The target is a DUF3846 domain-containing protein from Microbacteriaceae, and the sequence shown may be just one domain of it. Its binding site is built mostly from loops and a helix, with hydrophobic side chains lying among charged ones.

Target sequence: MVTGIVIPHDITKALQKVEFQNLADYQAAVGGYIETIQLDDHPLLIVANEEGKIGRLPLNERATCLWWLLNPAGLGGDELVGDVVLLGPIKRGEITSAPEKIVALILESKRFQVQVRLSQEFDTWVPIGKLVDDFFEATLRALRLMEVWSPPGDVNVVASE

Starting 90-residue minibinder: MRRRSARERAEASLERLERLIERLERLIDSGDFNPEKVIRLIREALRKLASYVEALEDEELDADFVEELIRARRKLPRLFRKFIRKARRR

The two are predicted to dock like this:
């Protein structure tokens, strides 16, 4: 059993914590054969439909924004389409569960804060802006801030409760 | 009495930030500084920079304000690195 987060492309549908048993479960969740994107700086794997862009699946705004938040070097570049699954990294050839910290941040937190720091050398995080009740609203604020707060690694989103 | 606009708040925040940065630069350039005081002033400047960004969120983006934000955002880390270099020579 592998725990993941399904991020529907349809913004009216809530994110779902889902248990996966096999490859067919991943394929059903994305609606086809899968492609995987491993995040280097986070213990996370993104699973999407490998033919989603050819099949003209709709943009997944929430999954794309989360991907850019977690991989700021790619900000404004490639996009994710269709329904997406967030999982843990591949270890010894096996997909693993999404980390509990990420599940808690995305699914179990109620209030969110964007933070900035001056630099890696002056590593003090200060809050910027008001607390928000929606993780993706906080994510969008962080992404917009990265346009003027360079490098993007000096911007972060954390749970406040 | 007229309420202060978001533009007026942003201008005031920028002026305070710029004065603090100038004070920091003079202090660091003098070479005769209390390192603990310099660190406190840098932390204060970071908080004022965050307040400036918050004031900008109440308006449509204005290129002049964004350029001043970027300028201040670049200058503070340079001042911190200059401070570190000077503190090490002592």
């Amino acid at each position: 059993m592998v725990t993941g987060i399904v991020i529907p492309h349809d913004i009216t549908k809530a994110l779902q914590k889902v248990e996966f048993q096999n490859l067919a479960d991943y394929q059903a969740a994305v609606g086809g054969y899968i492609e995987t994107i491993q995040l280097d700086d986070h213990p996370l794997l993104i699973v999407a439909n490998e033919e989603g862009k050819i099949g003209r699946l709709p943009l997944n705004e929430r999954a794309t924004c989360l991907w850019w938040l977690l991989n700021p070097a790619g900000l404004g570049g490639d996009e994710l389409v269709g329904d997406v699954v967030l999982l843990g990294p591949i270890k010894r050839g096996e997909i693993t569960s999404a980390p509990e910290k990420i599940v808690a941040l995305i699914l179990e937190s109620k209030r969110f804060q964007v933070q900035v720091r001056l630099s890696q050398e002056f590593d003090t995080w200060v809050p910027i802006g008001k607390l928000v009740d929606d993780f993706f609203e906080a994510t969008l604020r962080a992404l917009r801030l990265m346009e003027v707060w360079s490098p993007p690694g000096d911007v972060n989103v954390v749970a406040s409760e | 009495m007229r309420r202060r606009s978001a533009r007026e708040r942003a201008e005031a925040s920028l002026e305070r930030l710029e004065r603090l940065i100038e004070r920091l630069e003079r202090l660091i350039d003098s070479g005769d500084f209390n390192p603990e005081k310099v660190i406190r002033l840098i932390r204060e400047a970071l908080r004022k920079l965050a307040s400036y960004v918050e004031a900008l969120e109440d308006e449509e983006l204005d290129a002049d304000f964004v350029e001043e934000l970027i300028r201040a955002r670049r200058k503070l880390p340079r001042l911190f690195r200059k401070f570190i270099r000077k503190a090490r020579r002592r």

The binder's helices 2 and 3 rest against target residues including Leu118, Phe122, Ile128 and Trp149. Each design mutates the best binder so far, called the parent. All structures and outcomes here are computed, not measured, and come from assessing the interface in predicted complexes.

## Design 1

Problem: What does R73I/L76S, in helix 3, do to the starting binder?

Solution: Predicted affinity falls sharply. In the parent, binder Arg73 hydrogen-bonds to the backbone of target Leu118 and Ser150, lies against Trp149 and forms a salt bridge with Asp154, while binder Leu76 touches Leu118. The variant cannot be placed reliably, but an isoleucine side chain can make none of those polar bonds, and serine offers little hydrophobic surface.

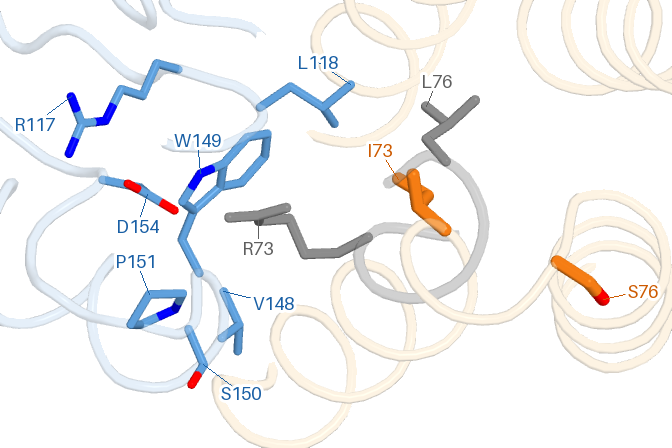
R73I/L76S is overlaid on the parent's pose, with old side chains gray, new ones orange, and target residues including Leu118, Trp149 and Asp154 blue. These views use one predicted model apiece and draw its polar contacts as dashes; the discussion ignores those that don't recur across predictions.

## Design 2

Problem: How does helix 2 respond to L46D/A50H?

Solution: Computed binding goes far down. Binder Leu46 normally nestles among target Leu118, Val126 and Trp149, and Ala50 meets target Ile128. No trustworthy pose emerges; burying a charge and crowding a close contact are both plausible causes.

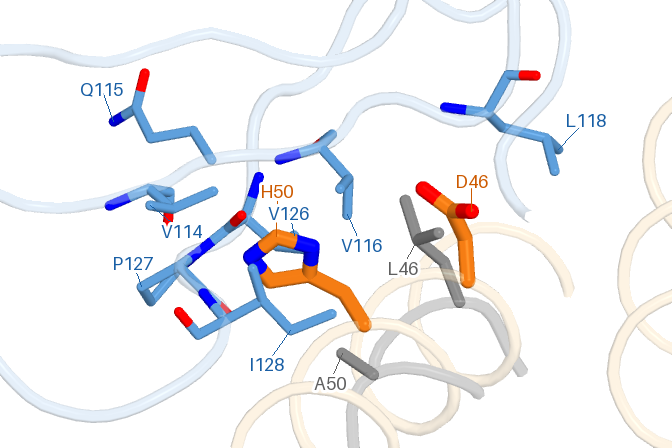
L46D/A50H is laid onto the parent's pose near target Leu118, Val126 and Ile128.

## Design 3

Problem: What comes of L69F/F80Y in helix 3?

Solution: Predicted affinity rises, and this design becomes the parent. Binder Leu69 touches only target Val148, whereas Phe69 also reaches Trp149. Tyr80 keeps the old ring's contacts with target Glu121 and Phe122. Added aromatic packing may explain the gain, though neither mutation is tested alone.

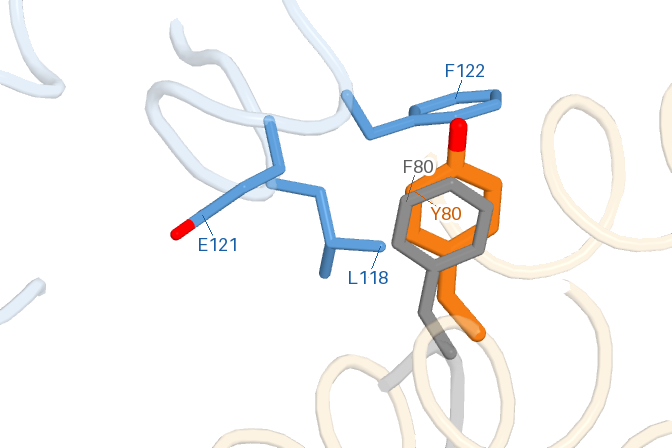
F80Y is shown with target Leu118, Glu121 and Phe122.

## Design 4

Problem: How does S51R/Y80A compare with the new parent?

Solution: It is a poorer predicted binder. Position 51, in helix 2, has no lasting target contact as either residue. Ala80 gives up the ring's packing against target Glu121 and Phe122 and only grazes Leu118, probably the greater cost. Binder Val53 also loses touch with target Trp149.

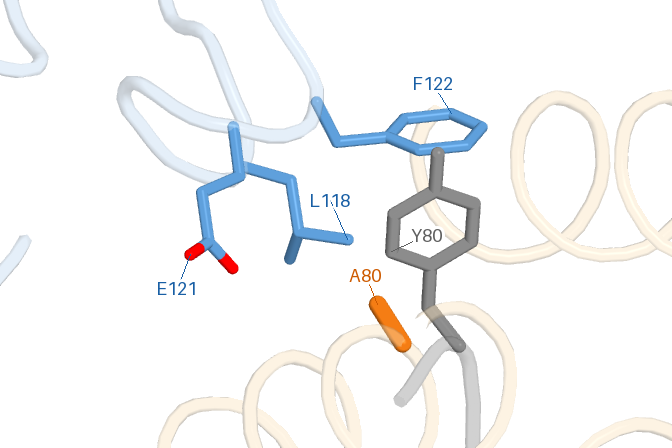
Y80A appears beside target Leu118, Glu121 and Phe122.

## Design 5

Problem: What is the effect of E54H/F69L?

Solution: The pair is expected to reduce affinity. Binder Glu54, in helix 2, lies against target Ile128 and Gly129 and hydrogen-bonds to the Gly129 backbone; His54 keeps only the packing with Gly129. Returning to Leu69 drops the contact with target Trp149, so either mutation could be responsible.

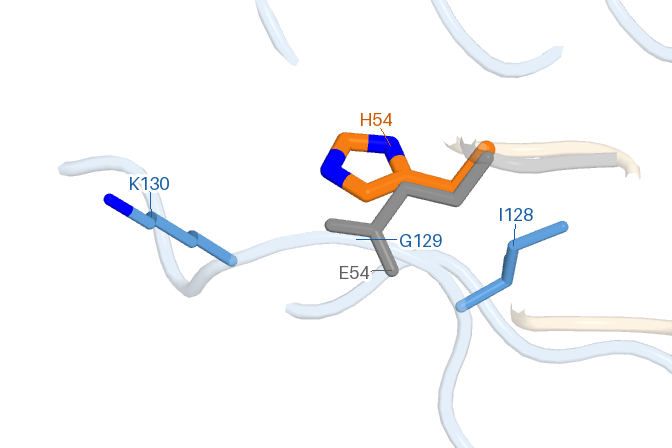
E54H is drawn with target Ile128, Gly129 and Lys130.

## Design 6

Problem: What happens with I39P/E54N in helix 2?

Solution: Computed binding goes down. Binder Ile39 rests on target Phe122, which Pro39 hardly reaches, and proline may also disturb the helix. Asn54 retains the hydrogen bond to target Gly129 but leaves Ile128. Elsewhere, binder Ile70 gains target Val148, but Val53 loses target Leu145 and Trp149, and Arg73 loses its salt bridge.

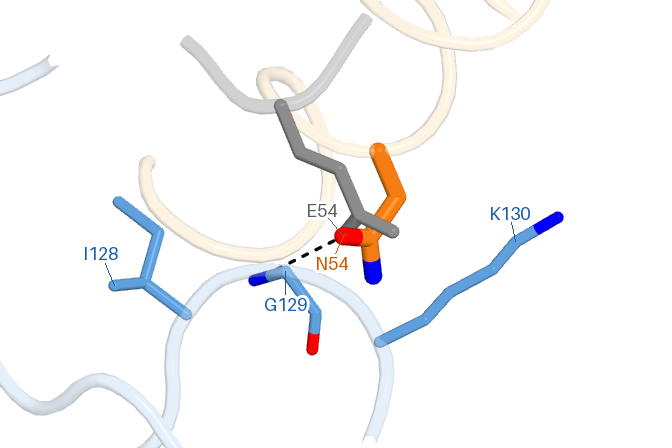
E54N is shown near target Ile128, Gly129 and Lys130.

## Design 7

Problem: How does E54D/R73E fare?

Solution: It is expected to be a much weaker binder. Glu73 still bonds to the backbone of target Ser150 but loses arginine's contacts with Leu118, Trp149 and Asp154, whose negative charge probably repels it. The shorter Asp54 touches target Gly129 without a hydrogen bond. Binder Ile39 and Val53 also lose packing, although Arg43 gains a hydrogen bond to target Thr124.

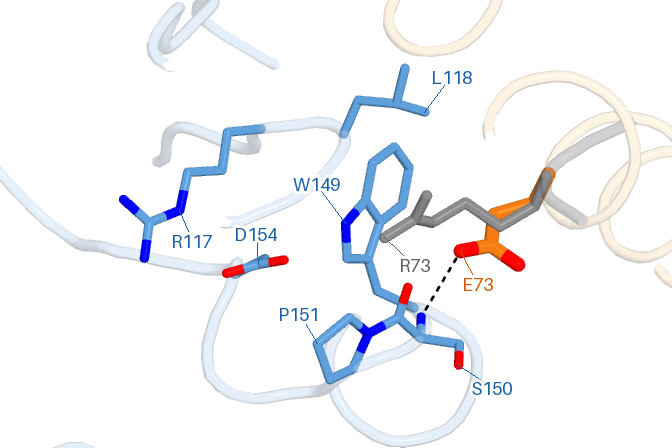
R73E appears with target Leu118, Trp149, Ser150 and Asp154.

## Design 8

Problem: What follows from E54H/P77F?

Solution: Predicted affinity falls steeply. Binder Pro77, in helix 3, sits against target Leu118, where a phenyl ring may not fit. His54 may again forfeit the hydrogen bond to target Gly129, but the complex is too uncertain to confirm either idea.

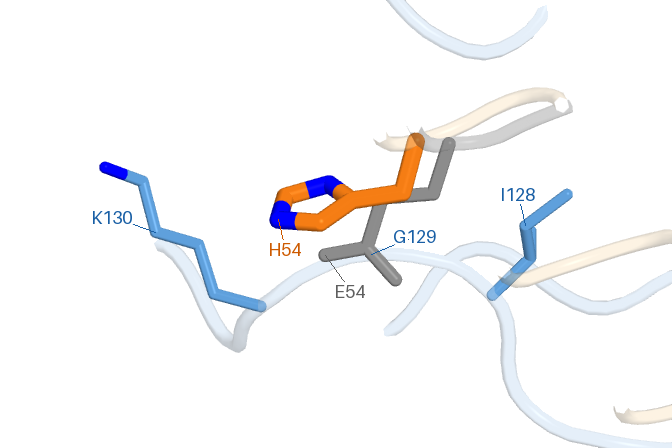
E54H is pictured alongside target Ile128, Gly129 and Lys130.

## Design 9

Problem: What does A50F/L76S do?

Solution: It makes a far poorer predicted binder. The parent's Ala50 and Leu76 touch target Ile128 and Leu118, respectively. Phenylalanine may overfill the first spot while serine underfills the second, though there is no dependable pose to check.

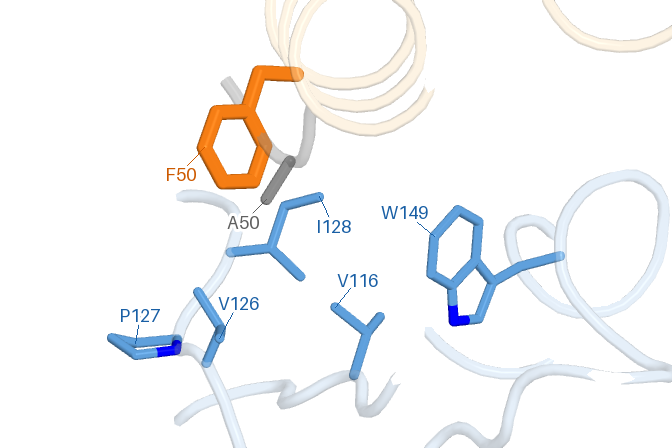
A50F is shown with target Val126, Ile128 and Trp149.

## Design 10

Problem: How does R43S/E57D, in helix 2, affect the binder?

Solution: Computed binding goes down. Binder Arg43 lies against target Thr124, whereas Ser43 merely brushes Phe122. Glu57 skims target Arg141, Arg144 and Leu145, but the shorter Asp57 holds no stable contact here. Binder Glu54 also loses its hydrogen bond to target Gly129, so several small losses may add up.

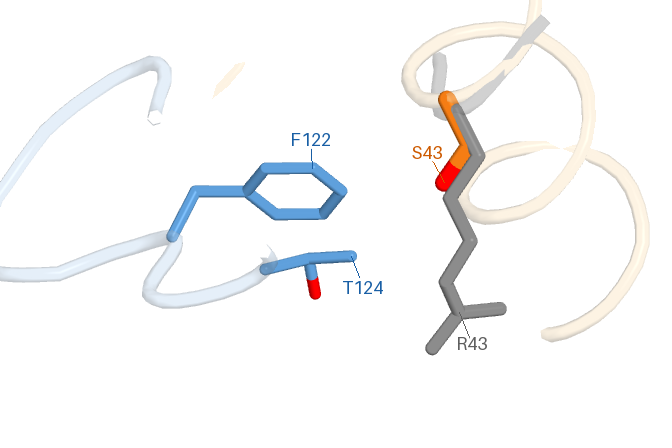
R43S is drawn beside target Phe122 and Thr124.

## Design 11

Problem: What results from L46K/F69Y?

Solution: The mutations are expected to reduce affinity greatly. The parent's Leu46 contacts target Arg117, Leu118, Val126 and Trp149, a largely hydrophobic setting that probably suits lysine no better than aspartate. Tyr69 adds a hydroxyl to the ring that meets target Val148 and Trp149; with the pose unresolved, its share is unknown.

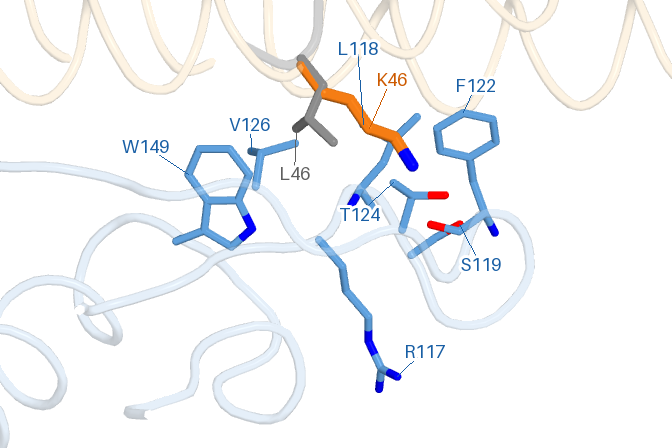
L46K is superimposed on the parent's pose among target Arg117, Leu118, Val126 and Trp149.

## Design 12

Problem: What about L46Y/A50M?

Solution: Computed binding goes down a long way. Both mutations enlarge binder side chains that already touch the target, Leu46 near Val126 and Trp149, and Ala50 at Ile128. Crowding is a reasonable guess, but the new contacts cannot be assigned with confidence.

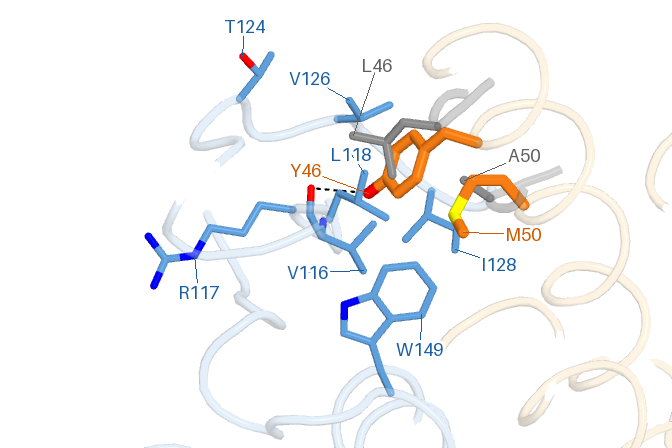
L46Y/A50M appears with target Leu118, Val126, Ile128 and Trp149.

## Design 13

Problem: How does V53Y/E57D, in helix 2, fare?

Solution: It is a better predicted binder and becomes the parent. Binder Val53 touches target Leu145 and Trp149, while Tyr53 spans Ile128 and Leu145. Asp57 replaces glutamate's glancing contacts with salt bridges to target Arg141 and Arg144, and binder Ile70 gains target Val148. Asp57 makes no such bridges in design 10, so its value may depend on its neighbours; neither mutation can take sole credit.

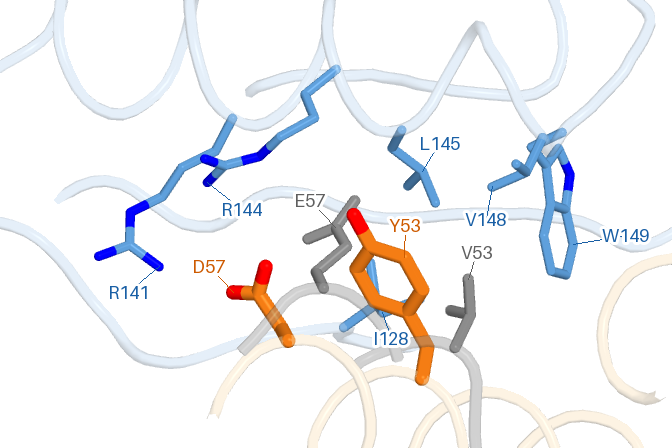
V53Y/E57D is shown with target Ile128, Arg141, Arg144 and Leu145.

## Design 14

Problem: What is the effect of L14A/I39R?

Solution: Predicted affinity falls markedly. Arg39 keeps little of isoleucine's contact with target Phe122, and binder Asp57 loses its bridge to target Arg141. Position 14, in helix 1, has no consistent target contact before or after, so any effect of alanine may come through the binder's own fold.

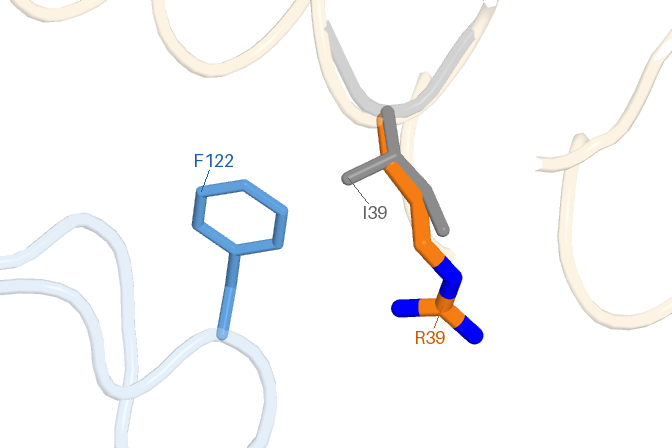
I39R is pictured next to target Phe122.

## Design 15

Problem: What does I70M/R73H do in helix 3?

Solution: The design is expected to be a weaker binder. Met70 touches target Val148, as isoleucine does. His73 keeps target Trp149 and Ser150 but loses the Leu118 hydrogen bond and Asp154 salt bridge, probably because it is shorter and mostly uncharged. Binder Leu46 also loses target Arg117, and new contacts from Tyr53 to target Val148 and from Pro77 to target Pro152 do not compensate.

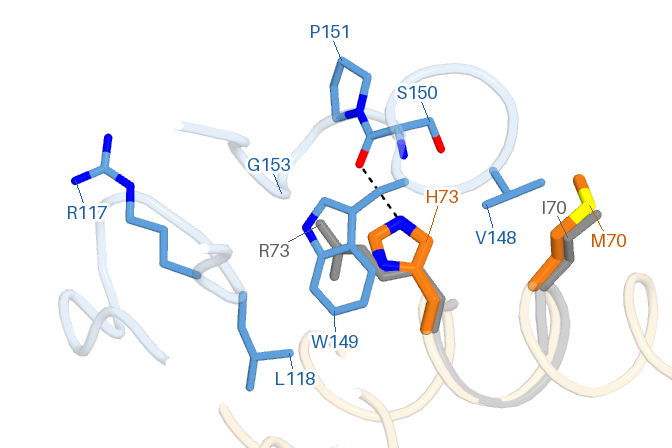
I70M/R73H is drawn with target Leu118, Val148, Trp149 and Ser150.

## What the target wants

The best overall is design 13, which carries V53Y/E57D/L69F/F80Y and is a far better predicted binder than the start, with a confidently modelled interface.

Final sequence: MRRRSARERAEASLERLERLIERLERLIDSGDFNPEKVIRLIREALRKLASYYEALDDEELDADFVEEFIRARRKLPRLYRKFIRKARRR

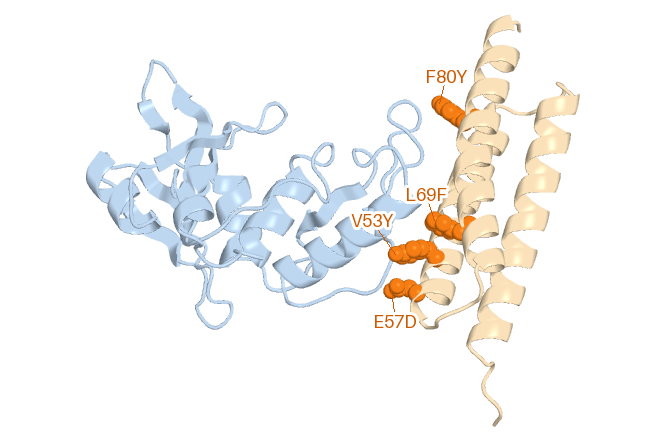
The final complex shows the target in pale blue and the binder in pale orange, with the V53Y/E57D/L69F/F80Y side chains as orange spheres.

The predictions favor a closely fitted hydrophobic centre: binder Leu46 among target Leu118, Val126 and Trp149, a small Ala50 against target Ile128, and Leu76 and Pro77 on target Leu118. They also favor aromatic rings at binder positions 53, 69 and 80, with Ile39 and Ile42 joining Tyr80 around target Phe122.

Among polar residues, they favor binder Arg73 reaching the target's backbone and Asp154, Glu54 bonding to target Gly129, and Asp57, together with Tyr53, facing target Arg141 and Arg144.

They disfavor charge or extra bulk at binder position 46, large residues at 50 or 77, proline or arginine at 39, serine at 43 or 76, alanine at 80, and every tested replacement of Glu54 or Arg73. Because the mutations all come in pairs, these single-position preferences remain inferences.